# Replacements in a nanobody against ribosomal protein uL11

The target is bacterial large ribosomal subunit protein uL11.

Target sequence: MAKKITRTMKIMAMGGAASPAKLGQKLGPYGIGAKFCQDFNAKTGDRRDELVPCVLTIYEDKTFEIVLKTSPVTYLLKKATGIEKGSSGKTAVAHISKDEVKKIAEYKLPDLNVDSLDAAIRSVEGTAKSMGIIVD

Starting nanobody, numbered sequentially along the chain: QVQLVESGGGLVQAGGSLRLSCGASGTDRKVNIFGWYRQASGKQRELVASIYIFGFTNYADSVKGRFTISRDNAKNTVYLQMNSLKPEDTAVYYCKASLGRDRDYYAYWGQGTQVTVSS

The predicted pose of the binder on its target:
């Protein structure tokens, strides 16, 4: 017999750093805050400093499932280029190779609602351009 | 089936160096994220360092500047260069490999390798 869903919601937290204090208002009504944080932190400990989107499905018996997603493209591009490091003594322009863009696109592809890697690459390149990042 | 084999542990004097390796076998799939964890006696397992397929790294504050994580994607292998070792680094070191989104973020763990740093 399939379990009945009480709620589906999206949670974003830094890898390994979900806390009941920060999520208590969202998760307190469902009685799962501590267990969610324990499970999330166990699964994302190697993704510290990454903003991790999570789709949470809560069932009537107070069990839940989580599906972890990849960080936003803007976040990945900042990590790849080090933009914050280069801004203090240089212009805001940064560079990323086409190969690195392709690898980011491959990583993001399951979470991007597109039909091809080429479409994913174009999406990542567009975001890079809007951030002042040159793809070469 | 996927297996992780750690190597490179051992006994070393404080201030010394060790290089750990962990190879992933039994799959053609790329490892998206490799991680090194450690567990000292009586303590919880903690992240030491991690590395993404596209080269991003994370380090625990206690090892920054002393440890370097790297990977060889062609060999599906991760390395941990441990320099300036301290007695506090004594622990069992575990390799973790996370393969893509297939089957939800499922991760594999190695059996661990002992690192002992004497004073």
């Amino acid at each position: 017999m399939a379990k009945k869903i009480t709620r589906t919601m999206k949670i974003m937290a830094m890898g390994g750093a979900a806390s009941p204090a920060k999520l208590g208002q969202k998760l307190g009504p469902y009685g799962i805050g501590a267990k969610f944080c324990q499970d999330f932190n166990a699964k994302t400990g190697d993704r510290r400093d990454e903003l991790v989107p999570c789709v949470l499905t809560i069932y009537e018996d107070k069990t839940f499932e989580i599906v972890l997603k990849t960080s936003p493209v803007t976040y990945l591009l900042k990590k790849a280029t080090g933009i914050e490091k280069g801004s203090s003594g240089k212009t805001a322009v940064a560079h990323i190779s086409k190969d690195e863009v392709k690898k980011i696109a491959e990583y993001k592809l399951p979470d991007l609602n597109v039909d091809s890697l080429d479409a994913a690459i174009r999406s990542v390149e567009g975001t890079a351009k809007s951030m002042g990042i040159i793809v070469d | 089936q996927v297996q992780l084999v750690e190597s490179g542990g051992g006994l070393v004097q404080a201030g010394g160096s060790l290089r750990l390796s962990c190879g992933a076998s039994g799959t053609d799939r790329k490892v998206n994220i490799f991680g090194w964890y450690r567990q000292a006696s009586g303590k919880q397992r903690e992240l030491v360092a991690s590395i993404y397929i596209f080269g991003f790294t994370n380090y625990a504050d206690s090892v920054k500047g002393r440890f370097t994580i790297s990977r060889d994607n062609a060999k599906n292998t991760v390395y941990l260069q441990m320099n300036s070792l301290k007695p506090e680094d004594t622990a069992v070191y575990y390799c973790k490999a996370s393969l893509g989104r297939d089957r939800d973020y499922y991760a594999y763990w190695g059996q661990g390798t002992q690192v002992t740093v004497s004073s």

Every structure and binding outcome here comes from prediction, and none has been measured.

## Variant 1: Y52R

Does Y52R, in the binder's CDR2 loop, raise predicted binding?

Result: It doesn't; it lowers it. Neither the starting design nor this variant is placed reliably on the target, so contacts cannot explain the cost of trading an aromatic ring for a flexible, positive side chain. The starting sequence remains the working design.

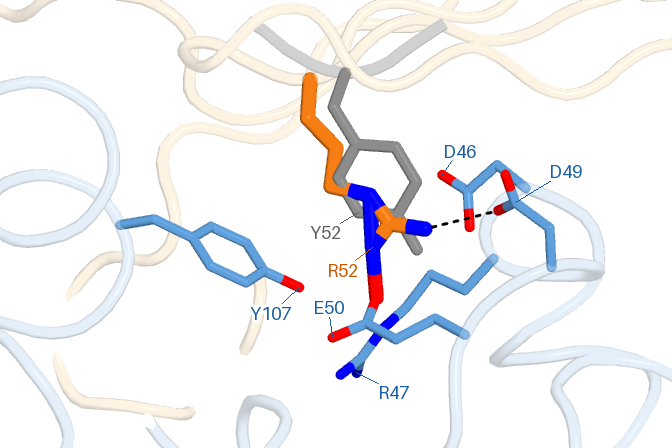
Y52R near target D46, R47, E50 and Y107, with the old side chain gray, the new one orange and target residues blue. These views use one predicted model apiece and draw its polar contacts as dashes; the text follows the consensus of the predictions, so the two can differ.

## Variant 2: Y105F

Does Y105F, in CDR3, reduce how well the binder holds onto the target?

Result: No, the predicted hold is about the same. The replacement removes only a hydroxyl, but the binder's position is still too uncertain to assign contacts. Binder Y105 stays.

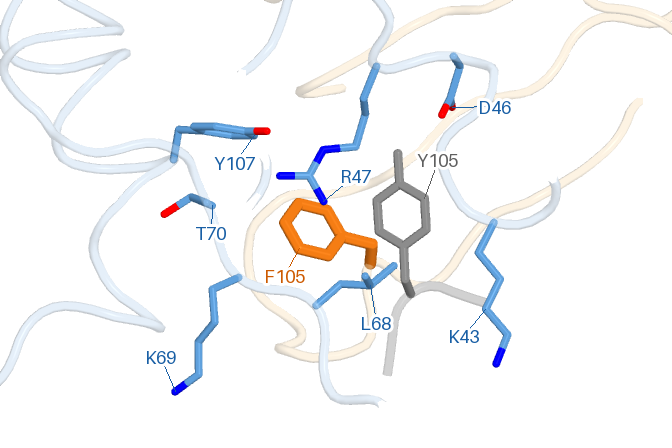
Y105F with target R47, L68, T70 and Y107.

## Variant 3: F56S

True or false: would F56S, in CDR2, boost the binder's affinity?

Result: False; predicted affinity goes down. Serine offers much less nonpolar surface than phenylalanine, which may matter, though neither design has a dependable pose to support that reading. The replacement is dropped.

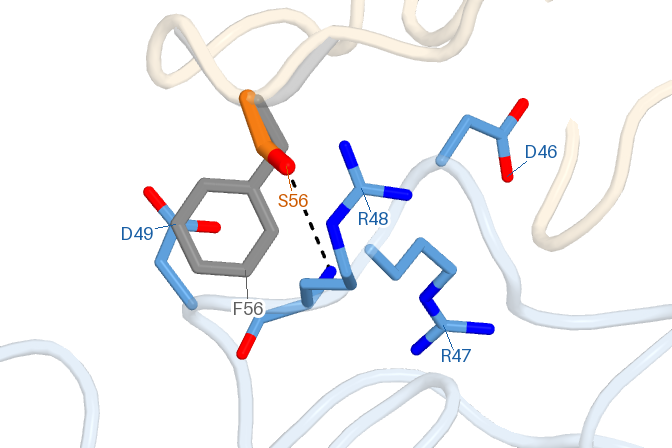
F56S near target D46, R47, R48 and D49, with the old binder laid onto the new pose.

## Variant 4: F56Y

Suppose you are choosing a variant to order: does F56Y bind better or worse than the working design?

Result: Better; predicted binding improves. With phenylalanine the binder has no clear placement, whereas now Y56 packs against K79 in a target helix and hydrogen-bonds to it. Tyrosine plausibly suits lysine because it offers a ring for the hydrocarbon stem and a hydroxyl for the charged tip. F56Y is carried forward.

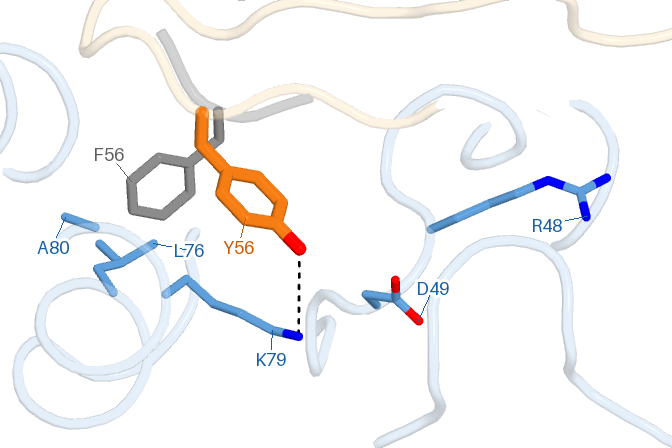
F56Y with target D49, L76, K79 and A80.

## Variant 5: I53L

Does I53L, in CDR2, raise binding?

Result: It doesn't; predicted binding falls sharply. Binder I53 rests against target Y107, and with leucine the whole pose becomes uncertain. The two side chains differ in branching rather than size, so the fit may be sensitive to shape in this particular design. I53 stays.

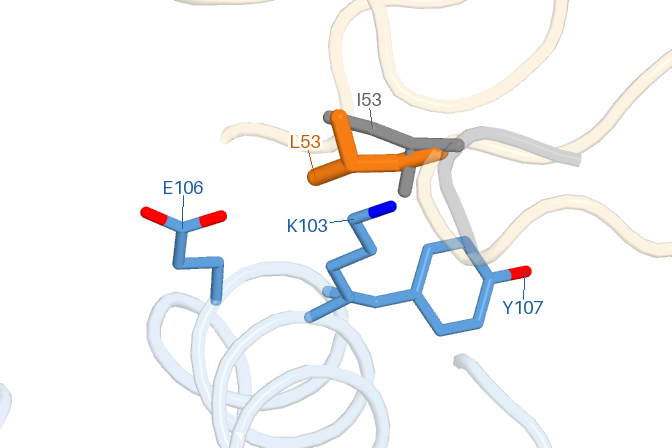
I53L with target K103, E106 and Y107.

## Variant 6: Y56E

Does Y56E loosen the binder's hold on the target?

Result: Yes, the modelled hold is greatly reduced. Binder Y56 packs and hydrogen-bonds with target K79, while the glutamate variant has no reliable pose. An acid might seem a natural partner for lysine, but it gives up the ring's packing surface and could be repelled by nearby target D49. The replacement is discarded.

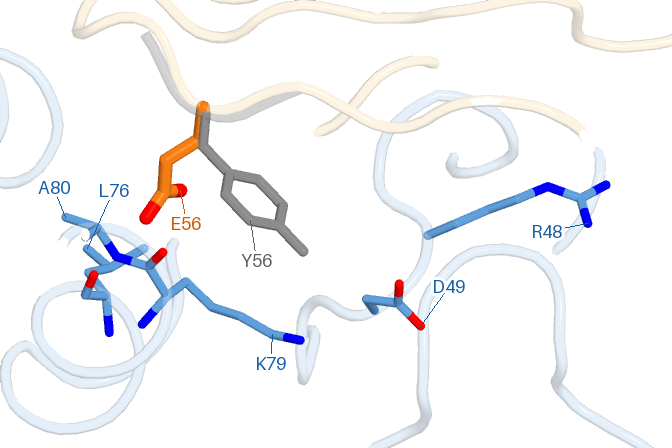
Y56E laid onto the earlier design's pose, near target D49, L76 and K79.

## Variant 7: Y56W

True or false: would Y56W boost affinity?

Result: True, predicted affinity goes up. Tryptophan loses tyrosine's hydrogen bond to target K79 but packs against both K79 and L76. The backbone of binder Y59 also gains a hydrogen bond to target R48. Broader aromatic coverage of this helix appears to be worth more than the lost bond. W56 enters the working design.

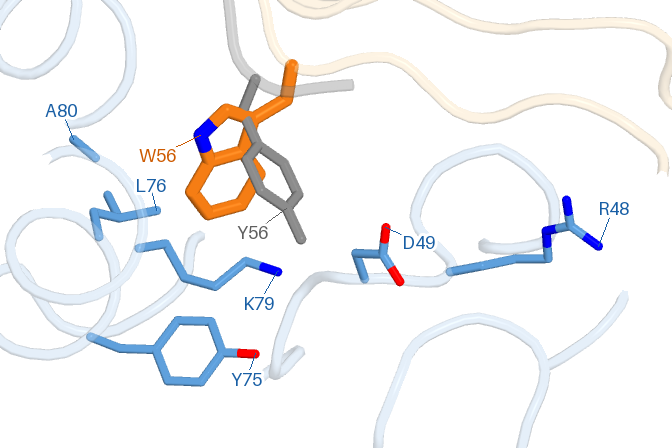
Y56W with target R48, D49, L76 and K79.

## Variant 8: N32G

Would N32G, in CDR1, give you a better or worse binder than the working design?

Result: Much better; computed binding improves greatly. Binder N32 packs against target Y107, which glycine only grazes, and contacts shift around it. Binder I53 moves from target Y107 to K103, binder F54 gains packing with target I104, and the backbone of binder R103 hydrogen-bonds to target K69. Binder I33 loses its contact with target D46, and binder Y59 its backbone bond to target R48.

Removing the side chain, or freeing the backbone, may let the neighboring loops settle more favorably. N32G is kept.

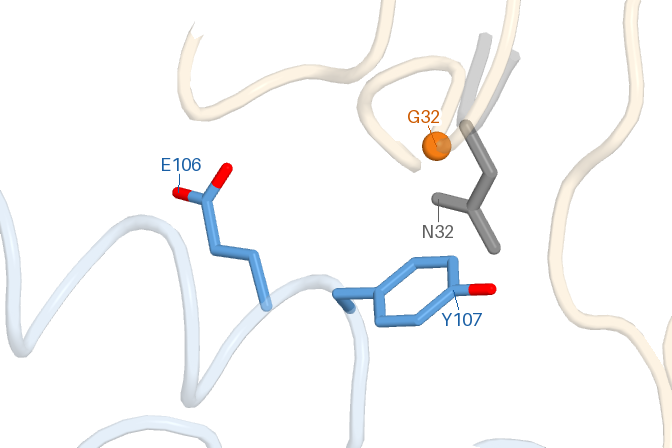
N32G with target E106 and Y107.

## Variant 9: F54I

Does F54I, in CDR2, raise binding?

Result: It doesn't; predicted binding is essentially flat. Binder F54 lies against target K103, I104 and Y107, and isoleucine retains the latter two. Binder I53 switches from target K103 to Y107, while binder W56 loses a contact with target D49. A smaller hydrophobic side chain seems sufficient here, but the working design keeps F54.

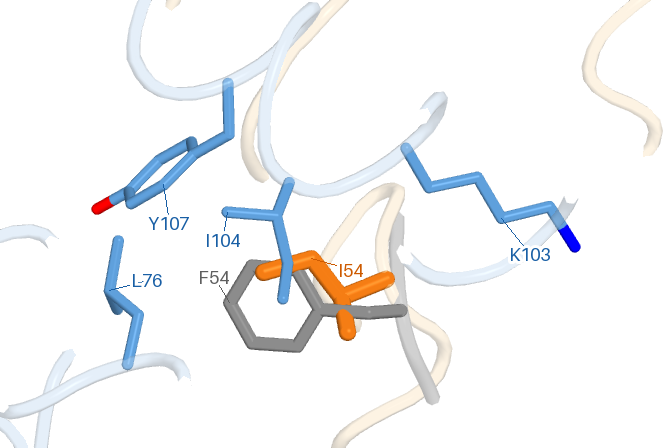
F54I with target L76, K103, I104 and Y107.

## Variant 10: Y105F

Does Y105F weaken the hold of the current working design?

Result: No, the predicted hold hardly changes. Binder Y105 packs against target T70, Y107 and P110 and hydrogen-bonds to the Y107 backbone. Phenylalanine gives up that bond and the P110 contact, keeps the other packing and reaches target R47. The hydroxyl therefore looks dispensable, although Y105 stays.

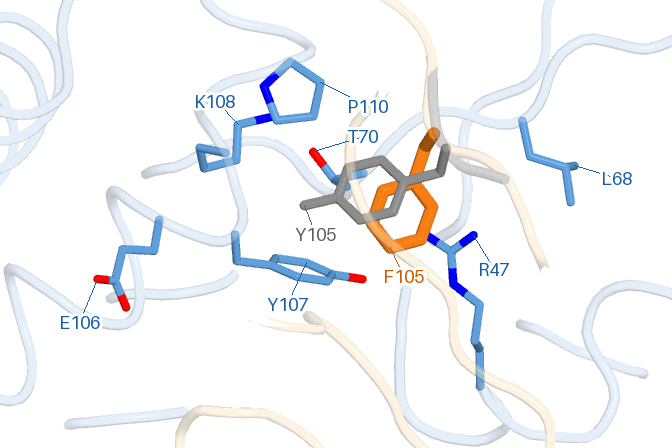
Y105F with target R47, T70, Y107 and P110.

## Variant 11: D104A

True or false: would D104A, in CDR3, boost affinity?

Result: True, computed affinity rises. Binder D104 only brushes target V67 and P110, and alanine is similarly marginal against V67, L68 and D111. The gains lie elsewhere: binder Y105 forms a backbone-to-backbone hydrogen bond with target L68, and binder I53 and R103 pack against target Y107 and N113, respectively.

Removing an unpaired negative charge near target D111 may help CDR3 lie along the strand carrying L68. D104A joins the working design.

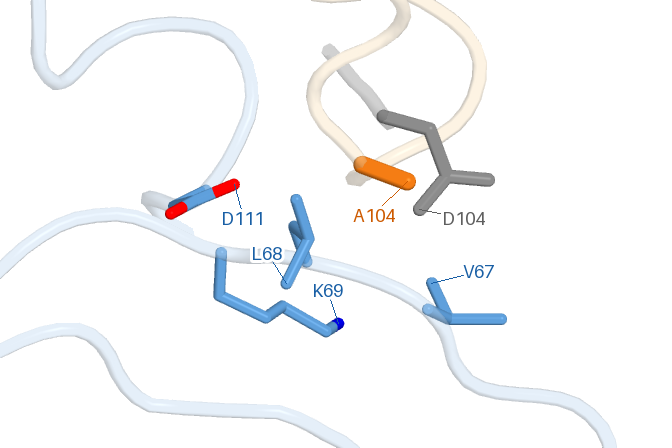
D104A with target V67, L68, K69 and D111.

## Variant 12: Y105Q

If you order Y105Q, should you expect better or worse binding than from the working design?

Result: Neither; predicted binding is about the same. Glutamine keeps the backbone bond to target L68 and the packing with T70, but exchanges tyrosine's contacts with target Y107 and P110 for packing against L68 and K69. Binder R103 gains a backbone-to-backbone bond with target P110, while binder Y52 and I53 lose packing with target R47 and Y107, respectively.

The backbone pairing may matter more here than the ring. The working design is unchanged.

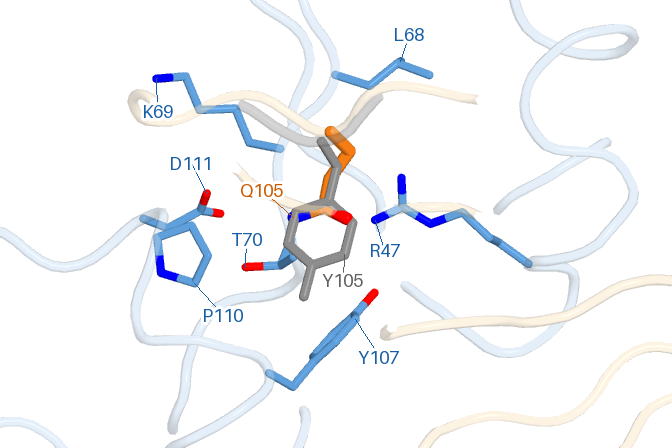
Y105Q with target L68, K69, T70, Y107 and P110.

## Variant 13: I53L

Does I53L raise binding in the current working design?

Result: It doesn't; modelled binding stays about level. Binder I53 contacts target K103, E106 and Y107, and leucine keeps E106 and Y107. The same replacement is very costly in variant 5, so an interface with more support elsewhere may now absorb the change in shape. I53 is retained.

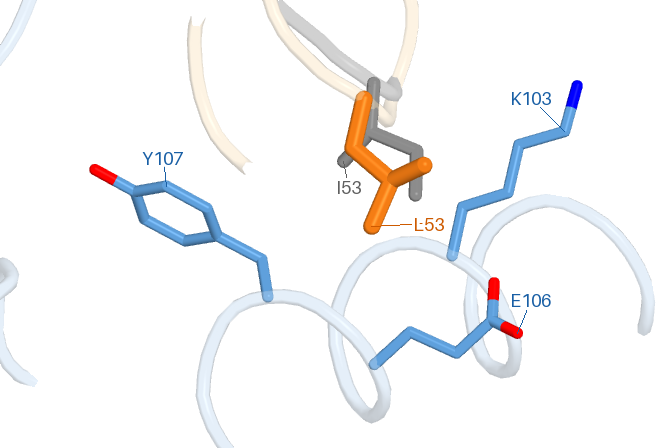
I53L beside target K103, E106 and Y107.

## Variant 14: Y52N

Does Y52N, in CDR2, reduce the binder's hold?

Result: Yes, the predicted hold is far weaker. Binder Y52 packs against target R47, E50 and Y107 and hydrogen-bonds to E50, whereas asparagine scarcely reaches E50. Binder I53, K96 and R103 also lose packing with target E106, D46 and N113, respectively.

New contacts from binder I33 and Y37 to target D46, and from binder F54 to target L76, do not compensate. Asparagine is probably too short to bridge the target's loop and helix as tyrosine does. Y52 stays.

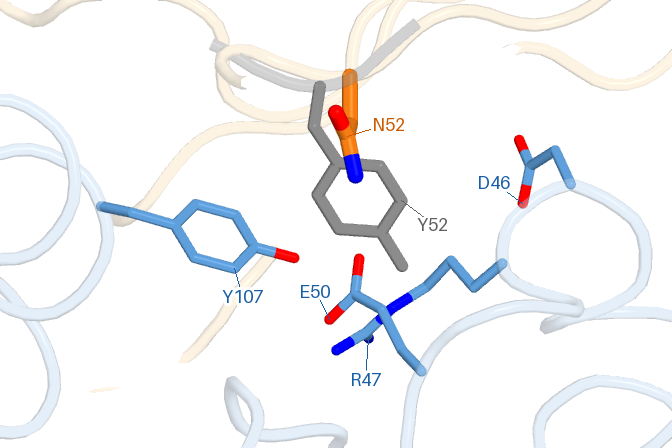
Y52N with target D46, R47, E50 and Y107.

## Variant 15: G100K

True or false: would G100K, in CDR3, boost affinity?

Result: False; predicted affinity drops steeply. Binder G100 makes only glancing contact with target P110. Lysine packs against P110 and forms a salt bridge with target D111, but also brings its positive charge close to target K69. Binder R103 and Y105 lose packing with target N113 and P110, respectively.

Repulsion, crowding or the loss of glycine's flexibility may outweigh the new salt bridge. G100 stays.

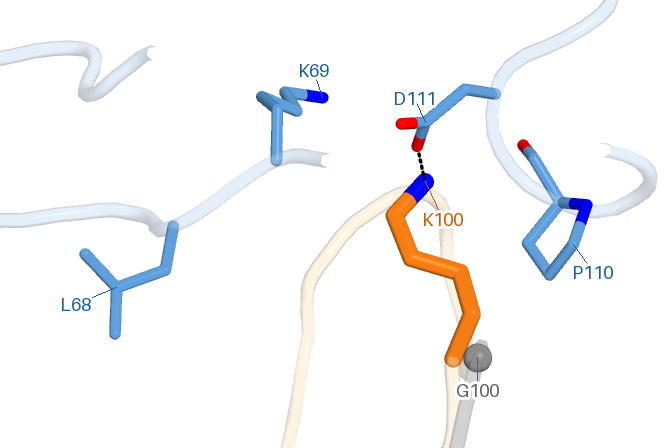
G100K with target L68, K69, P110 and D111.

## The final design: N32G+F56W+D104A

The best design overall has a confidently modelled interface and is predicted to bind far better than the start.

Final sequence: QVQLVESGGGLVQAGGSLRLSCGASGTDRKVGIFGWYRQASGKQRELVASIYIFGWTNYADSVKGRFTISRDNAKNTVYLQMNSLKPEDTAVYYCKASLGRDRAYYAYWGQGTQVTVSS

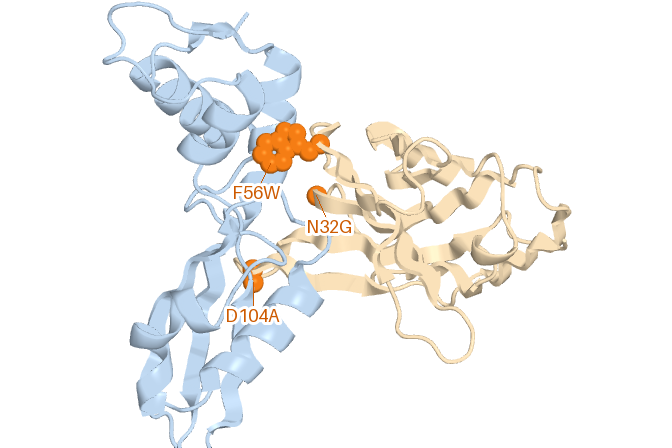
The final complex, with the target pale blue, the binder pale orange and the side chains that differ from the start as orange spheres.

## What this target wants from a binder

The predictions favor an aromatic, hydrophobic CDR2. Tyrosine at binder position 52 spans target R47, E50 and Y107. Position 56 does best with a large ring against target L76 and K79, with tryptophan ahead of tyrosine and tyrosine ahead of phenylalanine. Hydrophobic residues at binder positions 53 and 54 cover the target helix from K103 to Y107. Isoleucine is the safer choice at 53, while 54 accepts phenylalanine or isoleucine.

Small side chains are favored around these contacts: glycine at binder positions 32 and 100, and alanine at 104. Binder R103 and Y105 use their backbones to bond with target K69 and L68, and position 105 tolerates phenylalanine or glutamine. Binder S50 hydrogen-bonds to the backbone of target D46 and binder K96 forms a salt bridge with its side chain, though no variant tests either position.

The predictions argue against arginine or asparagine at binder position 52, serine or glutamate at 56, and lysine at 100. On this surface of mixed charges, a nearby opposite charge is not enough reason to add a charged side chain.